# Mutating a minibinder against a fasciclin domain

The starting design is a 63-residue minibinder modelled against a fasciclin domain-containing protein from Balneolaceae.

Target: MRPLLLTLFLSLLLNSCMQDKKPVPQQNPEVPNNIMSEEMTILDFISEKEDFSNFLHLIKHVNLDDTLDQEGSFTLLIPSNKAMDKISPEKIEYLLKKENKGLLTEIIELHFVREKYRLNELTNKQELNTFRPTSNIHVRIKENSLTLSQGIPVNSFVGFSNGNIIVVDRILVHLTI

Starting binder: MRYYYEVIFDPDPENPTLTLTFRAGGKSVKRTASLKGLDSEEFRDVIKRQYIEAAEEILRLLQ

Structure prediction before any mutation:
């Protein structure tokens, strides 16, 4: 009857950690999918994907990877390695210098959105608040597409129980308030 | 049991599509829908419908 049935069923499954769903005689032991063995975090997901390794390296350099592993709901805007390849190696070396850790931290914080949004909730909000208090992201639906500030397309979205990922095609360095 | 879903948009002007993949409990469901000719409200409705239908199907597979 209501979308609450989906939420209720998933909640019941999560609360029944030792529950069976079926007494099935086992003929072959290689059946389970280990993706669902424990709560998946944003950090778990991006660590398993080679395509996010370059940005994850920057997150770890500024010690924000612990934030990705913590409880709480947020959305990560993550550039793919293809997006990161648009940045010259010299610029990356500059950002990784010890004296520039503050600048890199500010850049990385632009990619952290304070609240978790479902995809359709994201399209219903015009403004998303980042970890940089004066920097917000504007969401727009135009011509059957979803874009962020500065015309950044949303081509991929991943939703988790405790957070979301939006894959972007460039690193975010300046956002208009 | 944990779940996640992935949505991939194909922005082809002649055949724009959305593909949603829902994963839970070792099962997965994939659904593709056309985005052609939709206004912004219809766009949001298609996303919501694909999510709900994929979630309902995954729940049947888990029973």
């Amino acid at each position: 009857m209501r979308p609450l049935l989906l939420t209720l069923f998933l909640s019941l499954l999560l609360n029944s950690c030792m529950q069976d769903k079926k007494p099935v005689p086992q003929q072959n032991p290689e059946v389970p999918n280990n993706i669902m063995s424990e709560e998946m975090t944003i950090l778990d997901f991006i660590s398993e994907k080679e395509d996010f390794s370059n940005f994850l390296h920057l997150i770890k350099h500024v010690n924000l990877d612990d934030t990705l592993d913590q409880e709480g709901s947020f959305t990560l805007l993550i550039p793919s390695n293809k997006a990161m390849d648009k940045i010259s190696p010299e610029k990356i070396e500059y950002l990784l210098k010890k004296e520039n850790k503050g600048l890199l931290t500010e850049i990385i914080e632009l990619h952290f959105v304070r609240e978790k949004y479902r995809l359709n909730e994201l399209t219903n909000k015009q403004e998303l608040n980042t970890f940089r208090p004066t920097s917000n992201i504007h969401v727009r639906i135009k011509e059957n597409s979803l874009t962020l500030s500065q015309g950044i397309p949303v081509n991929s979205f991943v939703g988790f129980s405790n957070g979301n990922i939006i894959v972007v095609d460039r690193i975010l360095v300046h956002l208009t308030i | 049991m944990r779940y996640y879903y992935e949505v991939i948009f194909d922005p082809d002007p002649e055949n724009p599509t959305l593909t949603l993949t829902f994963r839970a409990g070792g099962k997965s469901v994939k659904r593709t829908a056309s985005l052609k000719g939709l206004d912004s409200e219809e766009f949001r409705d298609v996303i919501k419908r694909q999510y709900i239908e994929a979630a309902e199907e995954i729940l049947r597979l888990l029973q």

The binder's first strand pairs with the target, with Tyr5, Val7 and Phe9 making backbone hydrogen bonds to target Gly159, Phe157 and Asn155, respectively. Binder Tyr4 rests against target Met40, Phe45 and Phe160. From the binder's helix, Phe43 contacts target Ile141 and Ile47 contacts target Leu119.

All structures and outcomes here are model predictions, untested by experiment. Each trial is compared with the incumbent, the best design so far.

## Trial 1: V7E

V7E leaves the ranking essentially unchanged, so the incumbent stays. Like valine, the glutamate touches target Leu119 and keeps the backbone bond to Phe157, a bond that needs no particular side chain. The pose shifts, though, and new contacts with target Leu10 and Cys17 could mask a cost.

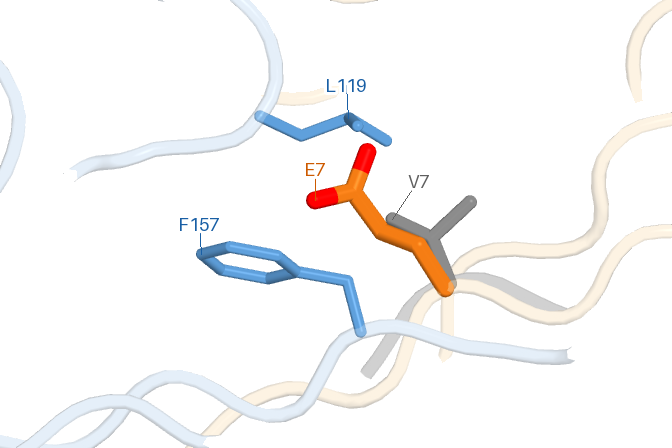
V7E beside target Leu119 and Phe157, with the old side chain gray, the new one orange and target residues blue. These views use one predicted model apiece and draw its polar contacts as dashes; the text follows the consensus of the predictions, so the two can differ.

## Trial 2: Y5I

Y5I is predicted to diminish binding sharply. Tyr5 lies against target Phe157 and Gly159, and with isoleucine the model finds no reliable placement. A broad ring may cover the surface over glycine in a way a branched side chain cannot.

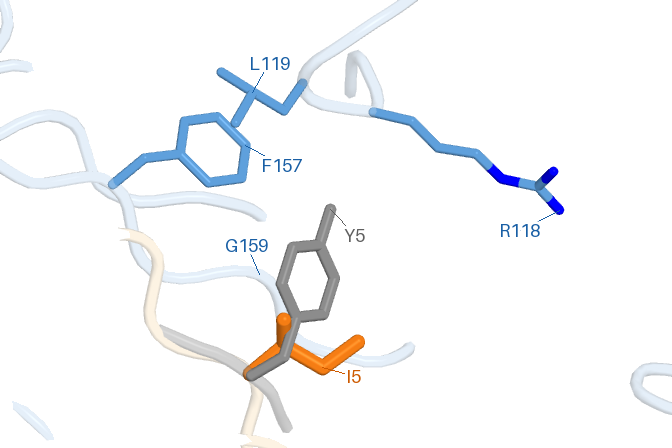
Y5I overlaid on the earlier pose, near target Leu119, Phe157 and Gly159.

## Trial 3: F43I and A55S

With F43I and A55S, predicted affinity is lower. Phe43 in the helix spans target Ile141, Asn144 and Ser145, whereas isoleucine reaches only Glu143 in a shifted pose. Neither alanine nor serine at 55 holds a steady contact. Losing the ring is a plausible cause, but the mutations are not separated.

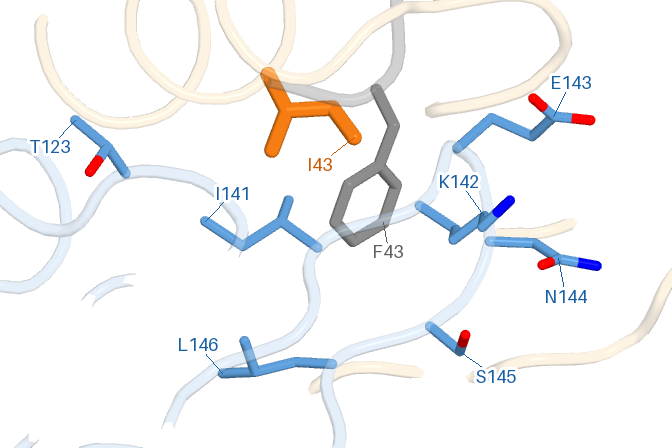
F43I among target residues including Ile141, Glu143, Asn144 and Ser145.

## Trial 4: E6Y and I8L

The strand mutations E6Y and I8L together rank lower. Tyrosine contacts target Val158 as glutamate does, and leucine, like isoleucine, only grazes Asn155 and Ser156. These unchanged contacts don't explain the drop.

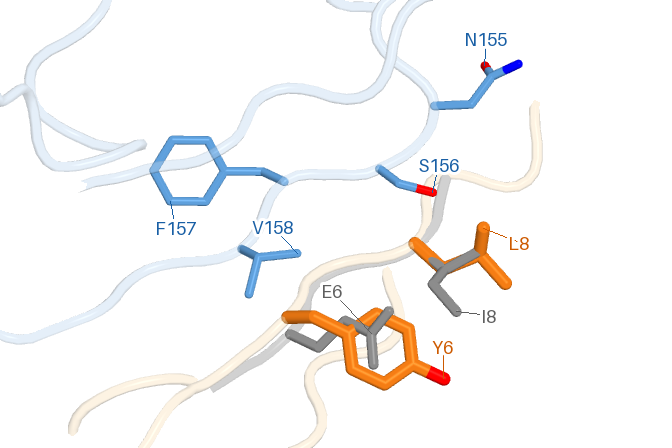
E6Y and I8L along target Asn155 to Val158.

## Trial 5: I8V and I47F

I8V with I47F ranks about level and is not adopted. Position 8 remains marginal, while Phe47 keeps the helix on target Leu119 and adds Asn120. Binder Met1 also gains a backbone bond to target Ile35. There seems to be room for a larger hydrophobe at 47, without a net benefit in this pair.

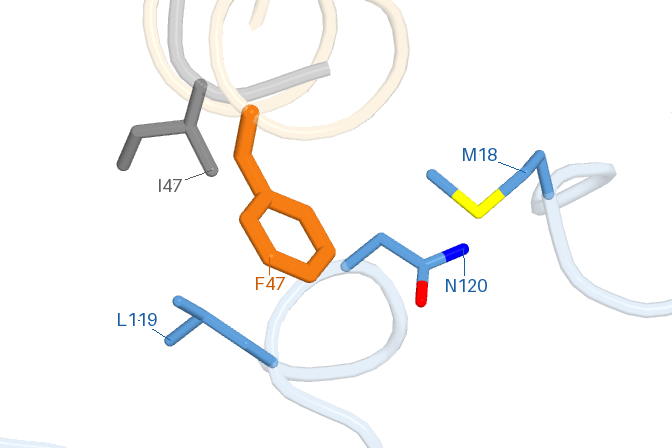
I47F near target Met18, Leu119 and Asn120.

## Trial 6: I47D

I47D is expected to be a far weaker binder. Ile47 sits against target Leu119, and the aspartate variant has no dependable pose. Placing a short, charged group against leucine probably costs hydration while sacrificing hydrophobic packing.

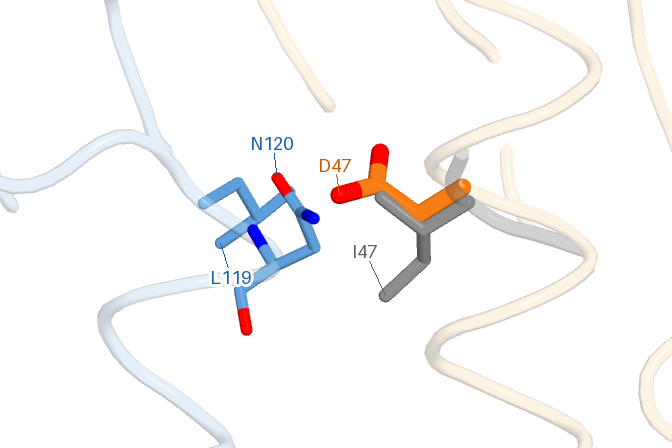
I47D superimposed on the earlier pose, beside target Leu119 and Asn120.

## Trial 7: R2W

R2W ranks far lower. Arg2, just before the first strand, leans on target Glu38, and with tryptophan the complex is no longer modelled with confidence. A bulky, rigid ring may be hard to accommodate at this acidic edge.

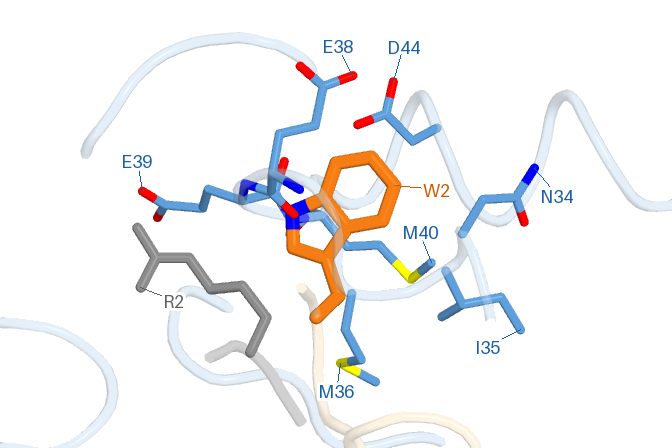
R2W placed on the earlier pose, near target Glu38, Met40 and Asp44.

## Trial 8: E6Q and F43A

Predicted affinity is much lower with E6Q and F43A. Glu6 contacts target Val158 and Phe43 covers Ile141, Asn144 and Ser145, but the variant yields no trustworthy pose. Removing the ring is the more drastic chemical change, although the glutamine could also contribute.

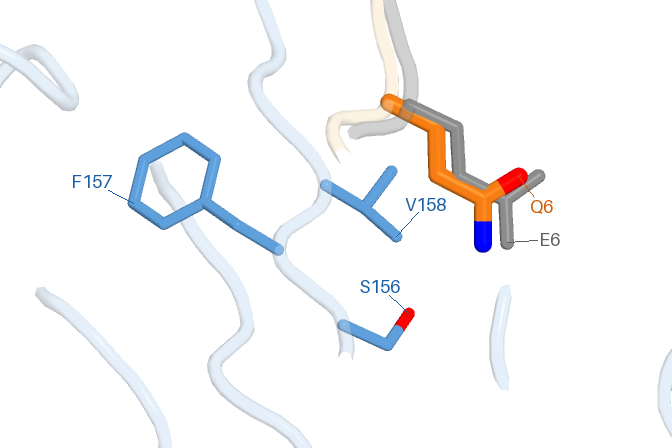
E6Q overlaid on the earlier pose, opposite target Ser156, Phe157 and Val158.

## Trial 9: A55M

A55M is predicted to boost binding and becomes the incumbent. Ala55 makes no steady contact, while methionine reaches from the helix to target Pro29 and Val31. Its long, flexible, nonpolar side chain appears to engage a hydrophobic stretch of loop beyond alanine's reach.

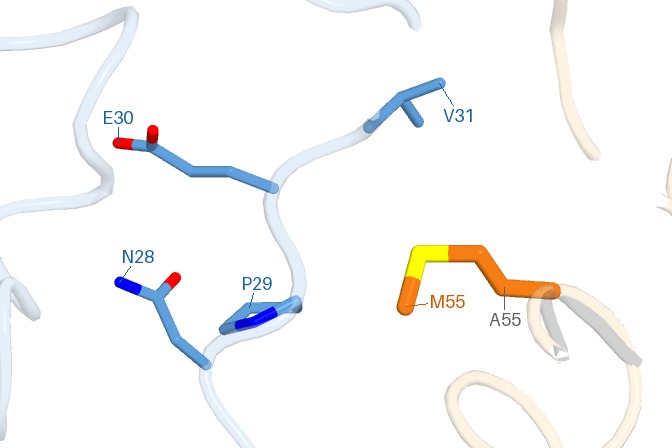
A55M by target Pro29 and Val31, with the old binder laid onto the new pose.

## Trial 10: R2A and E6I

R2A with E6I ranks higher and takes over as incumbent, carrying Met55 along. In the preceding model, Arg2 touches target Glu38 and Met40 and forms salt bridges with Asp44 and Glu48. Alanine keeps only Met40, so those salt bridges seem dispensable in this combination.

Ile6 retains target Val158, and isoleucine generally suits both a strand and a nonpolar neighbor. Meanwhile, binder Pro16 gains target Asn144, Leu35 loses its backbone bond there, and Phe43 loses Asn144 and Ser145. Neither mutation can be credited alone.

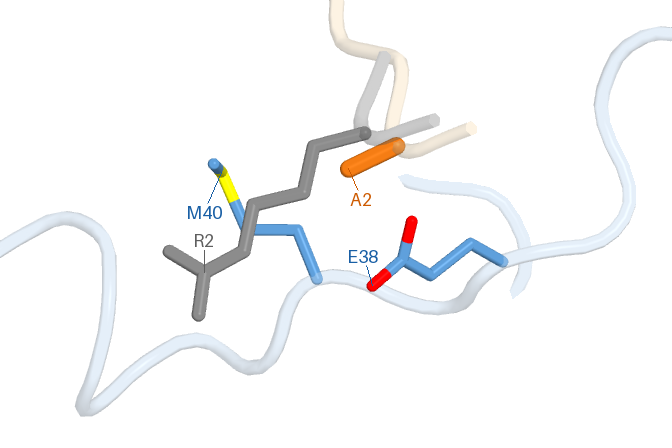
R2A near target Glu38 and Met40, with the old binder superimposed on the new pose.

## Trial 11: I8D

I8D makes little difference to predicted affinity and is not kept. Ile8 now rests on target Ser156, and aspartate replaces that contact with a hydrogen bond. Binder Leu35 regains its bond to target Asn144, and Tyr51 touches Pro29. This strand position appears to accept either polar or nonpolar chemistry.

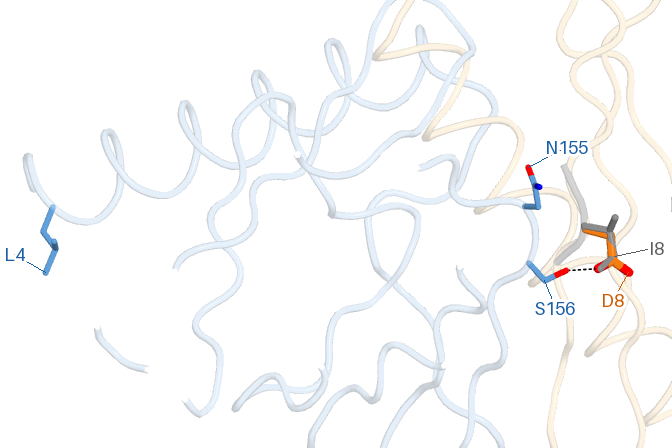
I8D near target Asn155 and Ser156.

## Trial 12: I47V

I47V is expected to be a weaker binder. Valine keeps target Leu119 but trades Asn120 for Thr123 as the pose shifts. Binder Tyr5 gains contact with Leu119, while Tyr3 swaps target Met36 for Phe160 and Lys48 loses Val24 and Pro25. The smaller side chain may seat the helix less well.

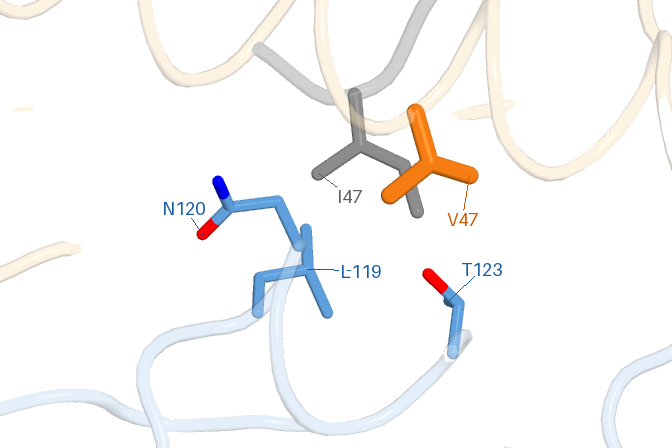
I47V beside target Leu119, Asn120 and Thr123.

## Trial 13: L38A and I47V

L38A combined with I47V ranks much lower. Loop position 38 merely brushes the target, at Glu143 before and Asn144 after. Val47 keeps Leu119 and Asn120, but binder Lys48 and Ile52 lose target Val24 and Pro25, respectively. The drop exceeds that for I47V alone, suggesting that Leu38 matters, perhaps by supporting the binder's fold.

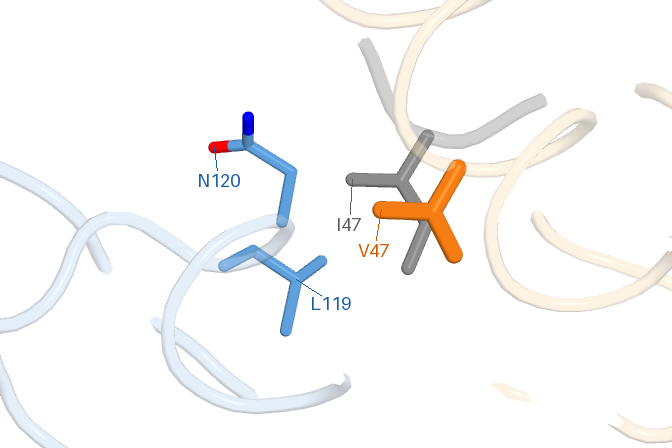
I47V with target Leu119 and Asn120.

## Trial 14: R23Y and K48Q

R23Y with K48Q ranks about the same, leaving the incumbent in place. Position 23, on the second strand, has no steady contact either way. Gln48 keeps target Asn120 but gives up lysine's contact with Val24 and its hydrogen bonds to the Pro25 and Gln26 backbone. Renewed contacts from binder Leu35 and Phe43 around target Asn144 may compensate.

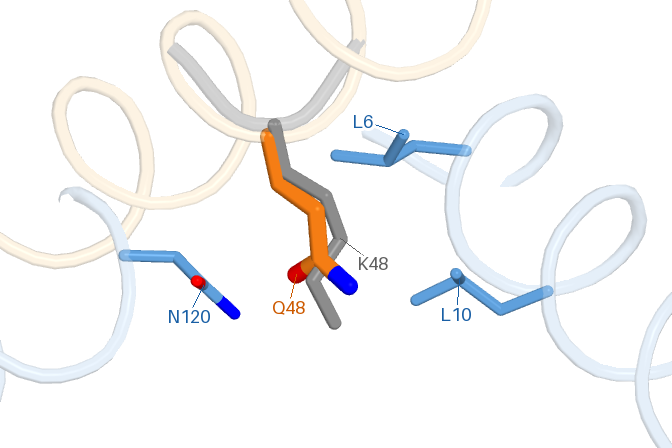
K48Q with target Leu6, Leu10 and Asn120, the old binder laid onto the new pose.

## Trial 15: Y5H and R44D

Y5H and R44D together are predicted to diminish binding severely. Tyr5 covers target Phe157 and Gly159, and Arg44 touches Asn120, but the variant cannot be placed reliably. Histidine's smaller, more polar ring fits the idea that position 5 needs a broad surface, though the charge reversal could equally be responsible.

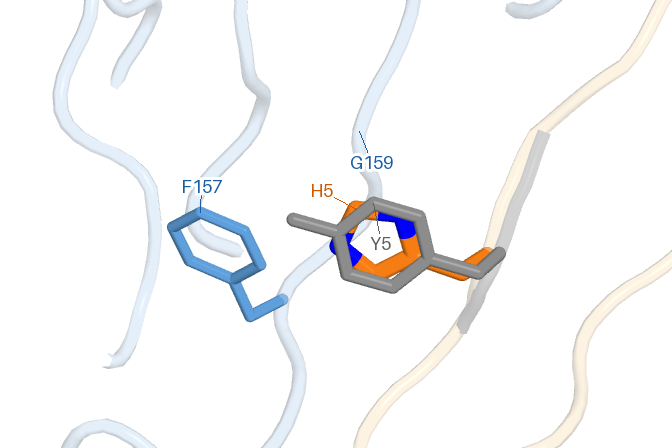
Y5H beside target Phe157 and Gly159.

## Trial 16: L59I

For L59I, predicted affinity is lower. Leu59, late in the helix, contacts target Pro32, Ile35 and Met36, while isoleucine retains only Pro32. Binder Phe43 regains target Asn144, evidently without making up the difference. Branching closer to the backbone probably changes the reach and suits the helix less.

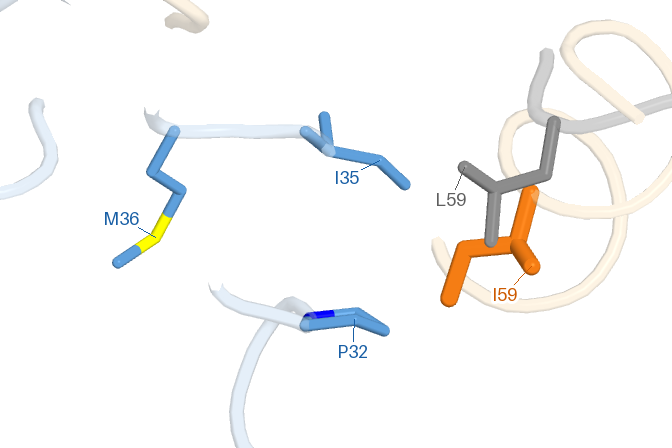
L59I facing target Pro32, Ile35 and Met36.

## Trial 17: M1E

M1E ranks far lower. The terminal methionine only skims target Ile35 through Glu38, yet the glutamate variant has no reliable pose. Repulsion from target Glu38 is conceivable, but such light contacts don't explain so large an effect.

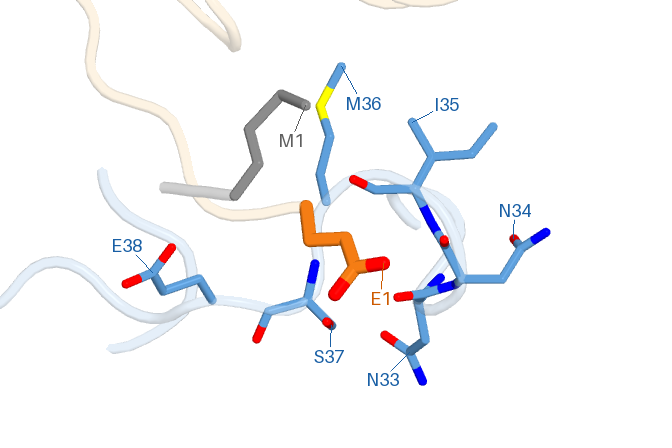
M1E overlaid on the earlier pose, along target Asn33 to Glu38.

## Trial 18: Y3F

Y3F is expected to be a much weaker binder. Tyr3, on the first strand, nestles against target Val31, Met36 and Ser161. In a shifted pose, phenylalanine only brushes Val31, Ile35, Phe160 and Ser161. The hydroxyl seems important for seating the ring, although no specific hydrogen bond accounts for it.

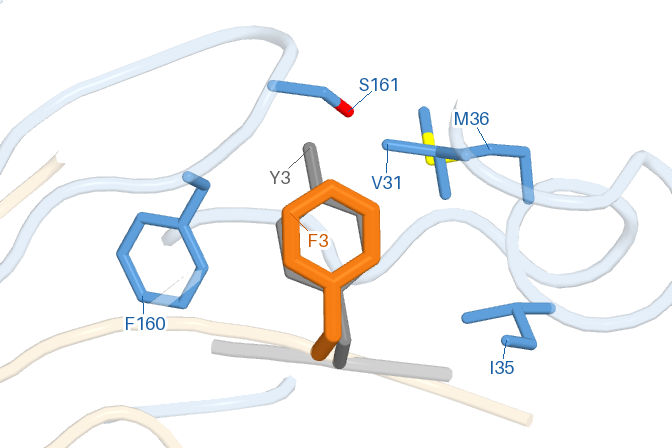
Y3F among target Val31, Ile35, Met36, Phe160 and Ser161.

## The final design and what the target wants

The best design overall comes from trial 10 and carries R2A, E6I and A55M. It ranks far higher than the start, with a confidently predicted interface.

Final binder: MAYYYIVIFDPDPENPTLTLTFRAGGKSVKRTASLKGLDSEEFRDVIKRQYIEAMEEILRLLQ

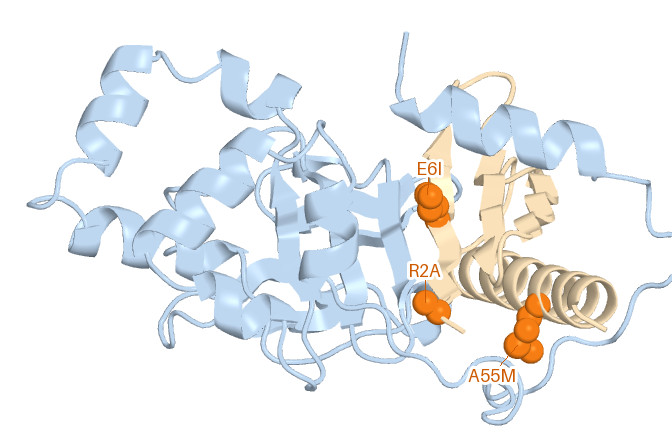
The final complex, with the target pale blue, the binder pale orange and the side chains changed by R2A, E6I and A55M as orange spheres.

The predictions favor a binder strand paired with target Asn155 to Gly159, with tyrosines at binder positions 3 and 5. Tyr4 and Phe9 also make interface contacts but were never varied. Ala2 and Ile6 are favored as a pair, while positions 7 and 8 each tolerate an acidic side chain.

On the helix, the models prefer substantial hydrophobes: isoleucine or possibly phenylalanine at 47 against target Leu119, methionine at 55 against Pro29 and Val31, and leucine at 59 against Pro32, Ile35 and Met36. Keeping Phe43 against target Ile141 also looks prudent, though it was only changed alongside other mutations.

The predictions argue against acidic residues at binder positions 1 and 47, tryptophan at 2, and shrinking Ile47 or, probably, Leu38. They also disfavor the seemingly conservative Y3F and L59I, which suggests that exact shape matters as much as hydrophobicity on this surface.